Researcher: The target is a DUF493 domain-containing protein from Sulfurimonas sp., possibly just one domain of it. The site spans a helix and a neighbouring strand, and the binder is a nanobody, numbered sequentially along its chain.

Target: MDAQVKSEEKYAKLSIAYEGKKESELVCSTVDKIIAKYDIQPLTYTCNISDTKNVMVIEYQDDADRVVGDIFEEIIKTLDIPICD

Starting nanobody: EVQLQASGGGLVQAGGSLRLSCAASGRTSSNANTAWFRQAPGKEREFVTAINLRGGTTSYTDSVKGRFTISRDNAKNTVYLEMNSLKPEDTAVYYCATTNPYYVNIQRDDVFYKYWGQGTQVTVSS

The predicted pose of the binder on its target:
């Protein structure tokens, strides 16, 4: 399970790569629970890279809001995704 | 919170037709994906069809293409499944379900569906 954050002037996005049914369930439930805590709402979509490999993209339109950074950090920490130094 | 009511099931002869309804109440959204899943006795629940209410995009599992049609009535917050040319293999409990509205493309995996209706039985006799 892997993640990438991109932030620009008008939007920020978190991409989460995951594989298999078990990771799909964990990612979906974690993202839904955390998004529900906040008033701002993202656009979320999934892409199938292969039969078992997927990417979920979570996109907010206003990346200047510090809440978006908090949302992404909470998702990454809850999924226990390693931080690349 | 969304509440879903599935109805319209029944007993029908092979080759017959049925129309299922999925009525939504509570905090509904025009952006939600609404899907029908079915589960036959002793089998896992399987995806049948879905409609993305934002753009009207539809998806069908191969075994129902050309026979089933999903549609919506936004004024009534209701999604319909018209089933034609029914086969005994279509016998199952049919469930309607919706995703959270922030999912902008159709989801075939049931893990994405947060709100589920009670099933309605469809029985197709030979």
């Amino acid at each position: 399970m892997d993640a990438q954050v991109k932030s620009e002037e008008k939007y920020a996005k978190l991409s989460i790569a995951y594989e298999g049914k078990k990771e799909s369930e964990l990612v979906c439930s974690t993202v839904d629970k955390i998004i529900a805590k906040y008033d701002i709402q993202p656009l979320t979509y999934t892409c199938n890279i292969s039969d078992t490999k997927n990417v979920m993209v979570i996109e907010y339109q206003d990346d200047a809001d510090r809440v978006v950074g908090d949302i992404f950090e909470e998702i990454i920490k809850t999924l226990d995704i390693p931080i690349c130094d | 919170e969304v509440q879903l009511q599935a109805s319209g099931g029944g007993l029908v002869q092979a080759g017959g037709s049925l129309r299922l309804s999925c009525a939504a109440s509570g905090r509904t959204s025009s952006n939600a994906n609404t899907a029908w899943f079915r589960q036959a006795p002793g089998k896992e629940r399987e995806f049948v069809t879905a409609i993305n209410l934002r753009g009207g995009t539809t998806s069908y599992t191969d075994s129902v293409k050309g026979r089933f049609t999903i549609s919506r009535d936004n004024a009534k917050n209701t999604v319909y499944l018209e089933m034609n040319s029914l086969k005994p293999e279509d016998t199952a409990v049919y469930y309607c379900a919706t995703t959270n509205p922030y999912y902008v493309n159709i989801q075939r995996d049931d893990v994405f569906y947060k709100y589920w209706g009670q099933g309605t039985q469809v029985t197709v006799s030979s």

How do they meet?

Modeller: All structures and mutation effects here are predicted, not measured. In the binder's CDR3 loop, Tyr102 and Val104 pair backbones with target strand residue Thr44, while Asn105 and Gln107 hydrogen-bond to target Thr46. Along the helix, binder Tyr102 and Tyr103 hydrogen-bond to target Asp32, binder Val111 and Phe112 supply packing, and binder Asp109 and Asp110 form salt bridges with target Lys21.

Researcher: Call the best design so far the parent. Would Y102E/N105V/V111A/F112N hurt its binding?

Modeller: Yes, it's predicted to hurt badly, leaving no reliable pose. Glutamate may repel target Asp32, and losing binder Phe112 removes a ring from target Cys28, Thr46 and Met56, but the four effects can't be separated.

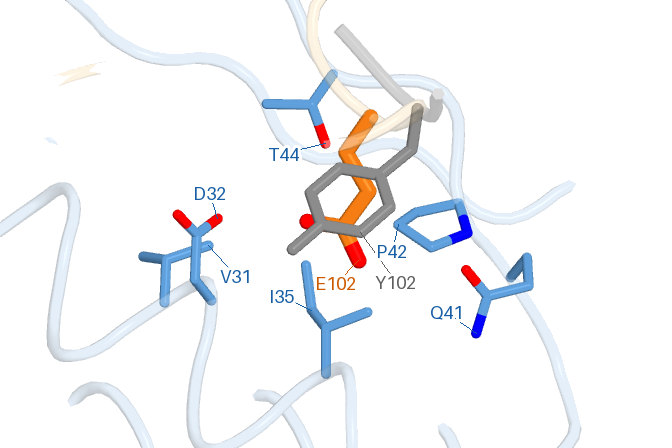
Y102E overlaid on the parent's pose, with the old side chain gray, the new one orange, and target residues including Asp32, Ile35 and Pro42 blue. Dashes in these pictures mark polar contacts in a single prediction; only those that persist from model to model count as bonds in the text.

Researcher: Should V111D count as a gain-of-binding mutation?

Modeller: No, predicted binding drops sharply. The valine rests against target Lys21, Ser24 and Glu25. Aspartate has no dependable placement, plausibly because it replaces nonpolar packing with a negative charge near Glu25.

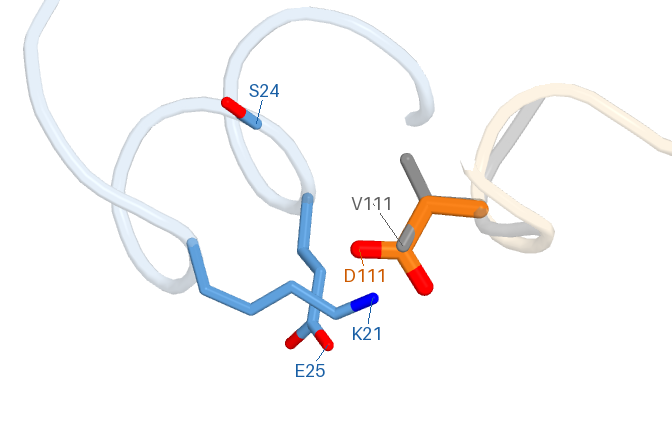
V111D overlaid beside target Lys21, Ser24 and Glu25.

Researcher: Does V104P give better affinity than the parent?

Modeller: No, much poorer predicted affinity. The valine lies against target Leu43 and Tyr45 while pairing with Thr44. Proline lacks a backbone NH and restricts the chain's shape, which probably disrupts that pairing.

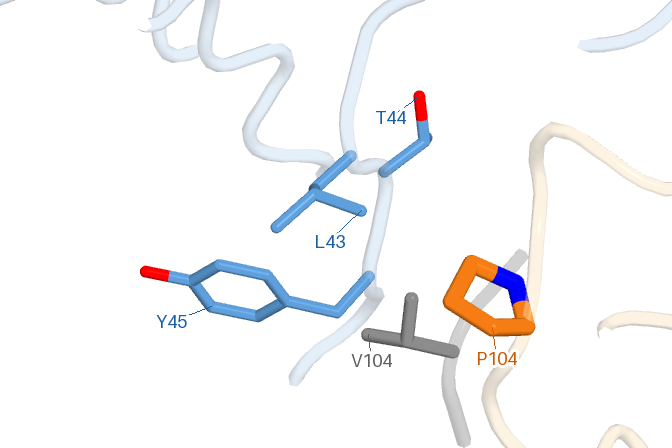
V104P overlaid beside target Leu43, Thr44 and Tyr45.

Researcher: Should I prioritize V111W?

Modeller: Yes, predicted binding rises greatly, and this becomes the parent. Tryptophan keeps valine's contacts, reaches target Cys28 and hydrogen-bonds to Ser24. Its broad ring and NH apparently outweigh losses elsewhere: binder Asp109's salt bridge, and the packing of binder Tyr102 and Tyr103 against target Asp32 and Met56, respectively.

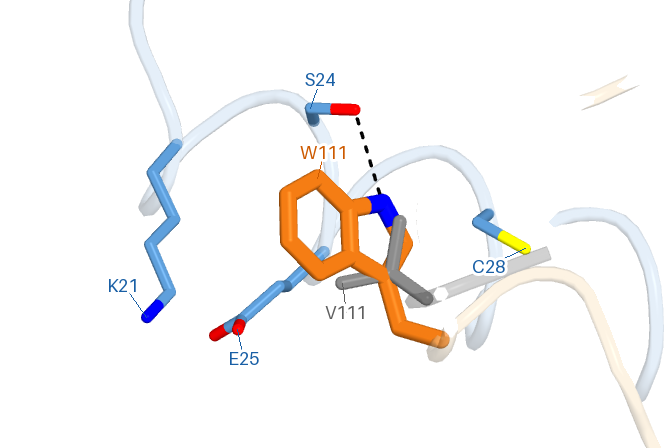
V111W with target Lys21, Ser24, Glu25 and Cys28.

Researcher: Would R54F be preferred over this parent?

Modeller: No, the parent is expected to bind far better. Binder Arg54, in CDR2, only grazes target Leu43, yet phenylalanine leaves the docking uncertain. That slight contact doesn't explain the loss.

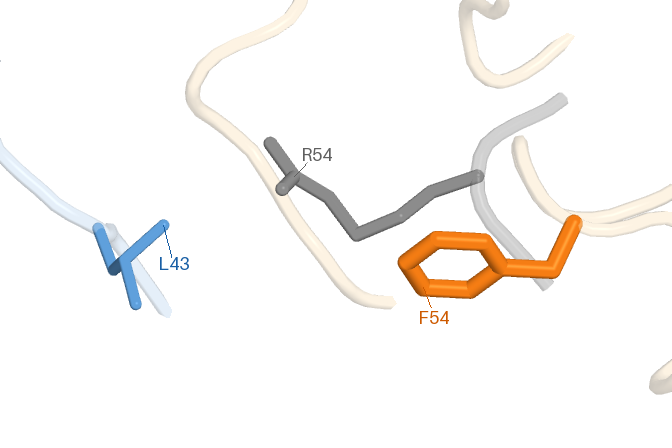
R54F with target Leu43.

Researcher: Would R54Y/Y102W/Y103S/N105S weaken binding?

Modeller: Yes, severely, in the prediction. Serine can't fill the space of binder Tyr103's ring against target Asp32 and Thr44, and tryptophan may crowd target Ile35 and Pro42. No single mutation can be blamed.

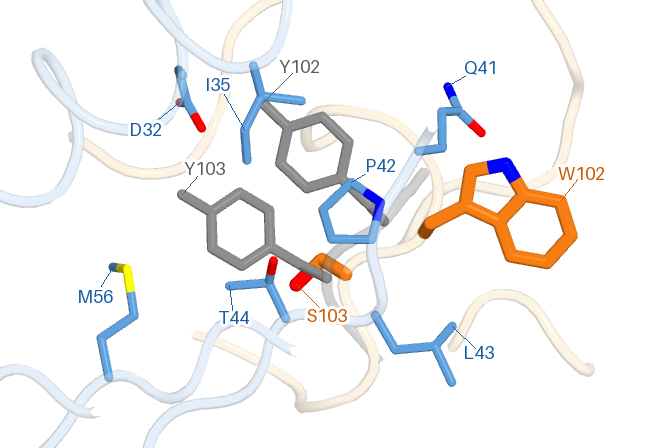
Y102W/Y103S overlaid beside target Asp32, Ile35, Pro42 and Thr44.

Researcher: Does N105Y gain binding?

Modeller: No, it's predicted to lose a great deal. The asparagine sits against target Tyr45 and hydrogen-bonds to Thr46's backbone. Tyrosine is probably too long to make that close-range bond.

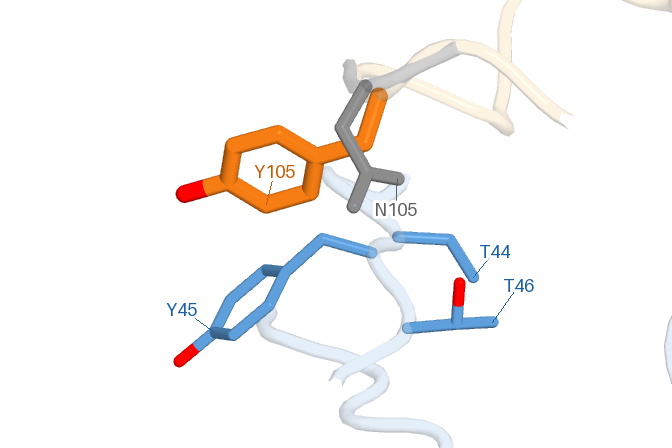
N105Y overlaid beside target Thr44, Tyr45 and Thr46.

Researcher: Does Y103W improve affinity?

Modeller: No, computed affinity is far poorer, with no settled pose. The tyrosine hydrogen-bonds to target Asp32 and touches Thr44. Tryptophan is also aromatic, but its greater width and differently placed donor may not fit there.

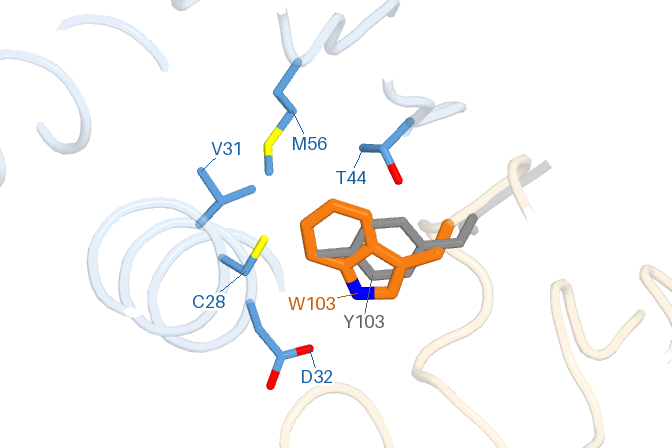
Y103W with target Cys28, Asp32, Thr44 and Met56.

Researcher: Should R54H/P101N/Y103D/V104I be a priority?

Modeller: No, predicted binding falls steeply. Aspartate puts a like charge where binder Tyr103 bonds to target Asp32, a plausible cause. However, isoleucine also adds bulk by target Leu43 and Tyr45, binder Arg54 is replaced, and binder Pro101, despite having no consistent contact, may shape the loop.

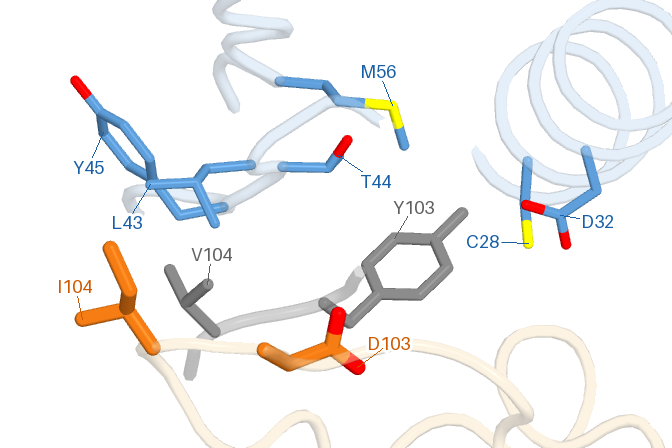
Y103D/V104I overlaid beside target Asp32, Leu43, Thr44 and Tyr45.

Researcher: Would Y102H be preferred for engaging the target?

Modeller: Yes, it's predicted to bind better and becomes the parent. Histidine keeps tyrosine's bond to target Asp32, its packing on Ile35 and Pro42, and the backbone pairing. It adds packing and a hydrogen bond with target Thr44, while binder Asn100 gains a bond to Asp32. A compact ring with two nitrogens seems well suited to bridging two polar partners.

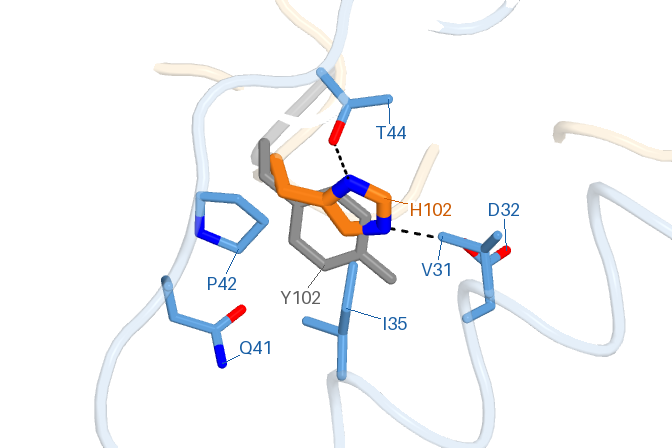
Y102H with target Asp32, Ile35, Pro42 and Thr44.

Researcher: Would I106V hurt how the binder sticks?

Modeller: No, no real effect is expected, so the parent stays. Neither side chain holds a consistent target contact here, so trimming one carbon probably matters little.

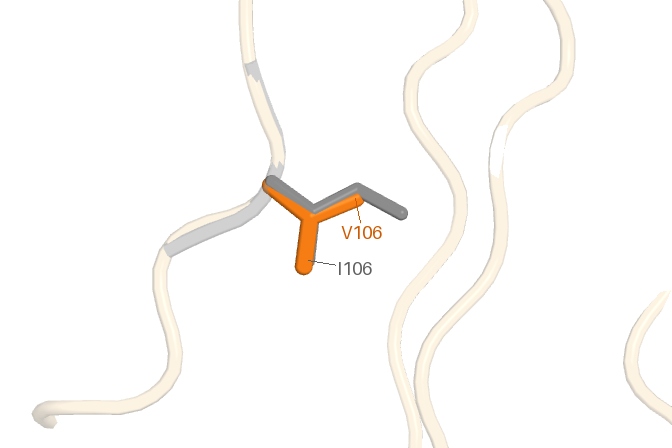
I106V, with no target residue close enough to draw.

Researcher: Is Q107L a gain-of-binding mutation?

Modeller: No, it loses binding in the prediction. Leucine touches target Thr46 but can't make glutamine's hydrogen bond to it. Binder Asn105 gains a bond to Thr46, while binder Trp111 loses its bond to target Ser24. Packing alone seems a poor substitute beside a hydroxyl.

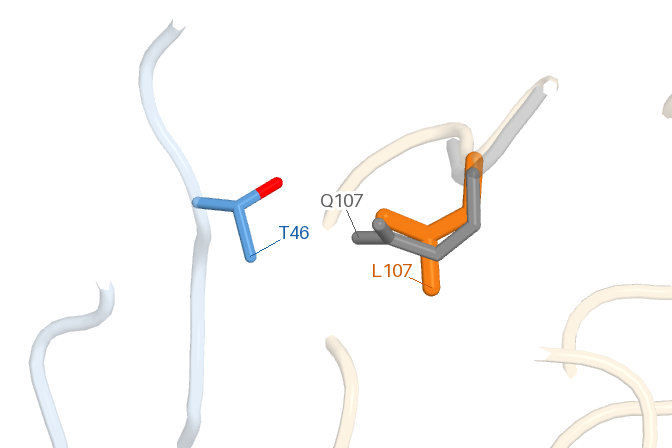
Q107L with target Thr46.

Researcher: Does H102Q/N105A/Q107N/F112Y have better affinity than the parent?

Modeller: No, modelled affinity is much poorer. The design gives up histidine's ring against target Ile35 and Pro42, shortens two partners of target Thr46, and adds a hydroxyl near target Cys28 and Met56. Any of these could contribute.

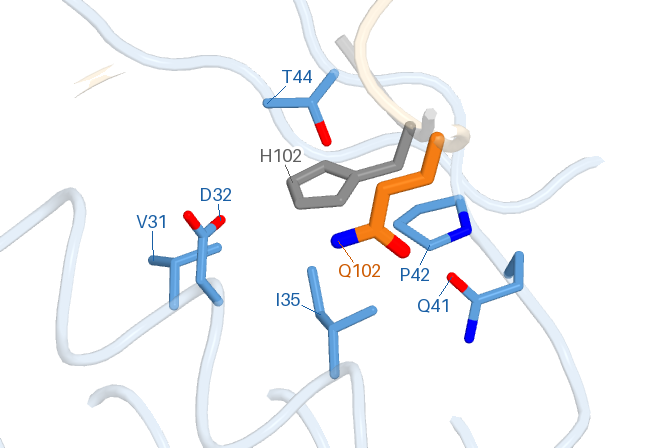
H102Q overlaid beside target Asp32, Ile35, Pro42 and Thr44.

Researcher: Should I prioritize making A32G/N105T/I106V/Q107D?

Modeller: Yes, predicted binding rises, and all four carry into the new parent. Binder Thr105 keeps asparagine's contacts with target Tyr45 and the Thr46 backbone, and adds a bond to Thr46's side chain. Binder Asp107 hydrogen-bonds to Thr46 as glutamine does, and packs against it too. Binder Val106 just brushes that threonine, while binder position 32, in CDR1, still makes no steady contact.

Elsewhere, binder Arg54 settles against target Leu43, and binder Tyr103 against Thr46. Short polar groups around Thr46 may explain the gain, but no mutation earns the credit individually.

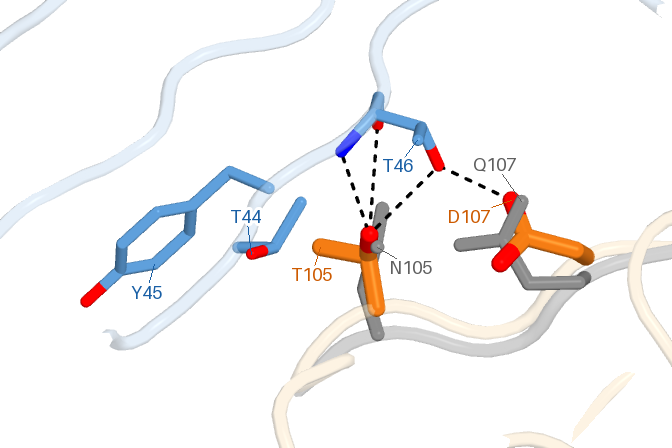
N105T/Q107D with target Thr44, Tyr45 and Thr46.

Researcher: Would Y103L/D107Y/W111E/F112V be preferred over that parent?

Modeller: No, the parent is predicted to bind far better. Three aromatic rings facing the target helix disappear, along with their bonds to target Asp32 and Ser24, and tyrosine may crowd target Thr46. Their separate costs are unknown.

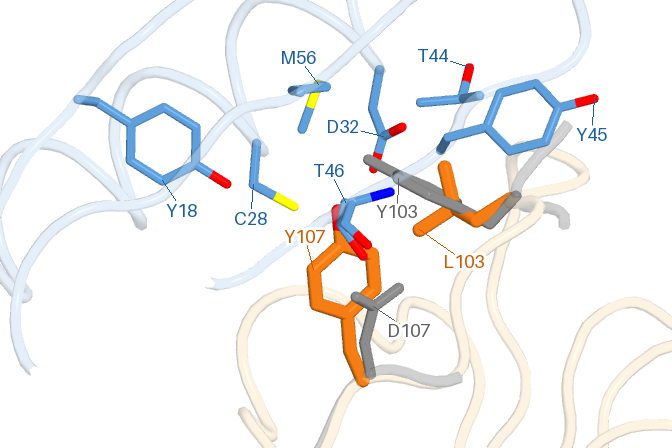
Y103L/D107Y overlaid beside target Asp32, Thr44 and Thr46.

Researcher: Would H102F/T105I/D107S/W111V hurt binding?

Modeller: Yes, a large loss is predicted. Phenylalanine and isoleucine can't make the parent's side-chain hydrogen bonds to target Asp32, Thr44 and Thr46. Serine has less reach than aspartate, and valine covers less helix than tryptophan. The damage may well be shared.

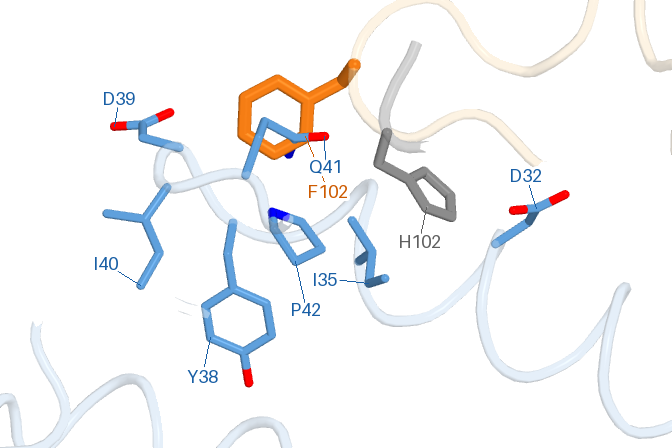
H102F overlaid beside target Asp32, Ile35 and Pro42.

Researcher: Should T105Y be considered a gain in binding?

Modeller: No, computed binding falls heavily. Threonine's hydroxyl bonds to both the backbone and side chain of target Thr46. Tyrosine's sits much farther out, so position probably matters as much as having a hydroxyl.

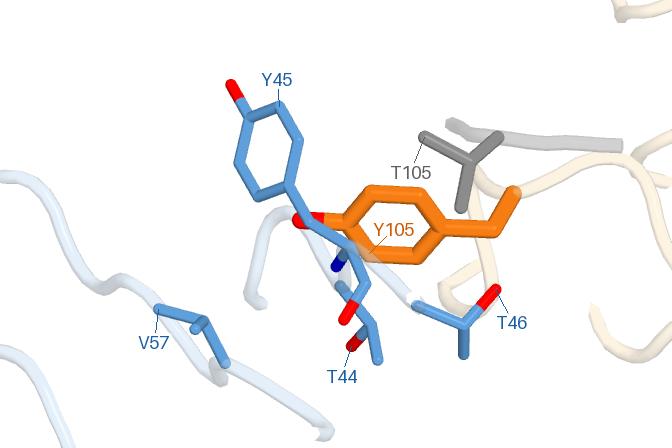
T105Y overlaid beside target Tyr45, Thr46 and Val57.

Researcher: Does T105V give better affinity?

Modeller: No, far poorer predicted affinity, with no trustworthy pose. Valine has nearly threonine's shape, with a methyl replacing the hydroxyl. That suggests the hydrogen bonds to target Thr46 matter, and packing against target Tyr45 isn't enough.

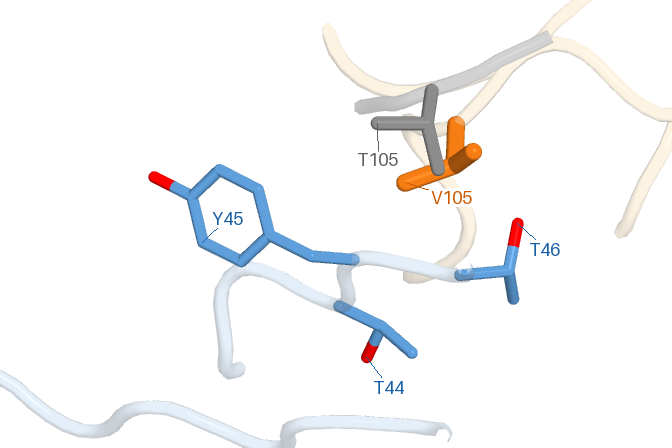
T105V overlaid beside target Thr44, Tyr45 and Thr46.

Researcher: Which design is best overall?

Modeller: The one carrying A32G/Y102H/N105T/I106V/Q107D/V111W. Its interface is confidently modelled, and it's predicted to bind far better than the start.

Final nanobody: EVQLQASGGGLVQAGGSLRLSCAASGRTSSNGNTAWFRQAPGKEREFVTAINLRGGTTSYTDSVKGRFTISRDNAKNTVYLEMNSLKPEDTAVYYCATTNPHYVTVDRDDWFYKYWGQGTQVTVSS

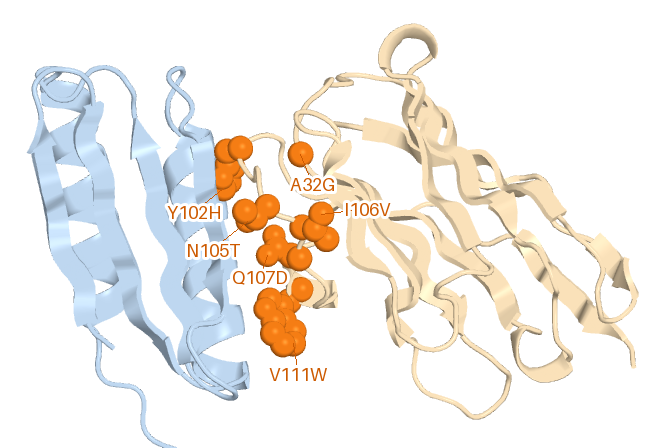
The final complex, with the target pale blue, the binder pale orange, and side chains that differ from the start as orange spheres.

Researcher: What does this target want from a binder?

Modeller: The predictions favor a CDR3 that pairs its backbone with target Thr44 and covers the adjacent helix. On the helix side, they favor binder Trp111 spanning target Lys21 to Cys28, and binder His102 and Tyr103 hydrogen-bonding to target Asp32. Binder Phe112 adds nonpolar packing, though it's never changed alone.

Along the strand, they favor binder Val104 against target Leu43 and Tyr45, a small hydrogen-bonding side chain at binder position 105, and a polar one at 107, both engaging target Thr46. Binder Arg54 is worth keeping, for unclear reasons, while position 106 accepts isoleucine or valine.

In the binder, the predictions argue against proline at 104, aspartate at 111, tryptophan at 103, leucine at 107, and bulky or purely nonpolar side chains at 105.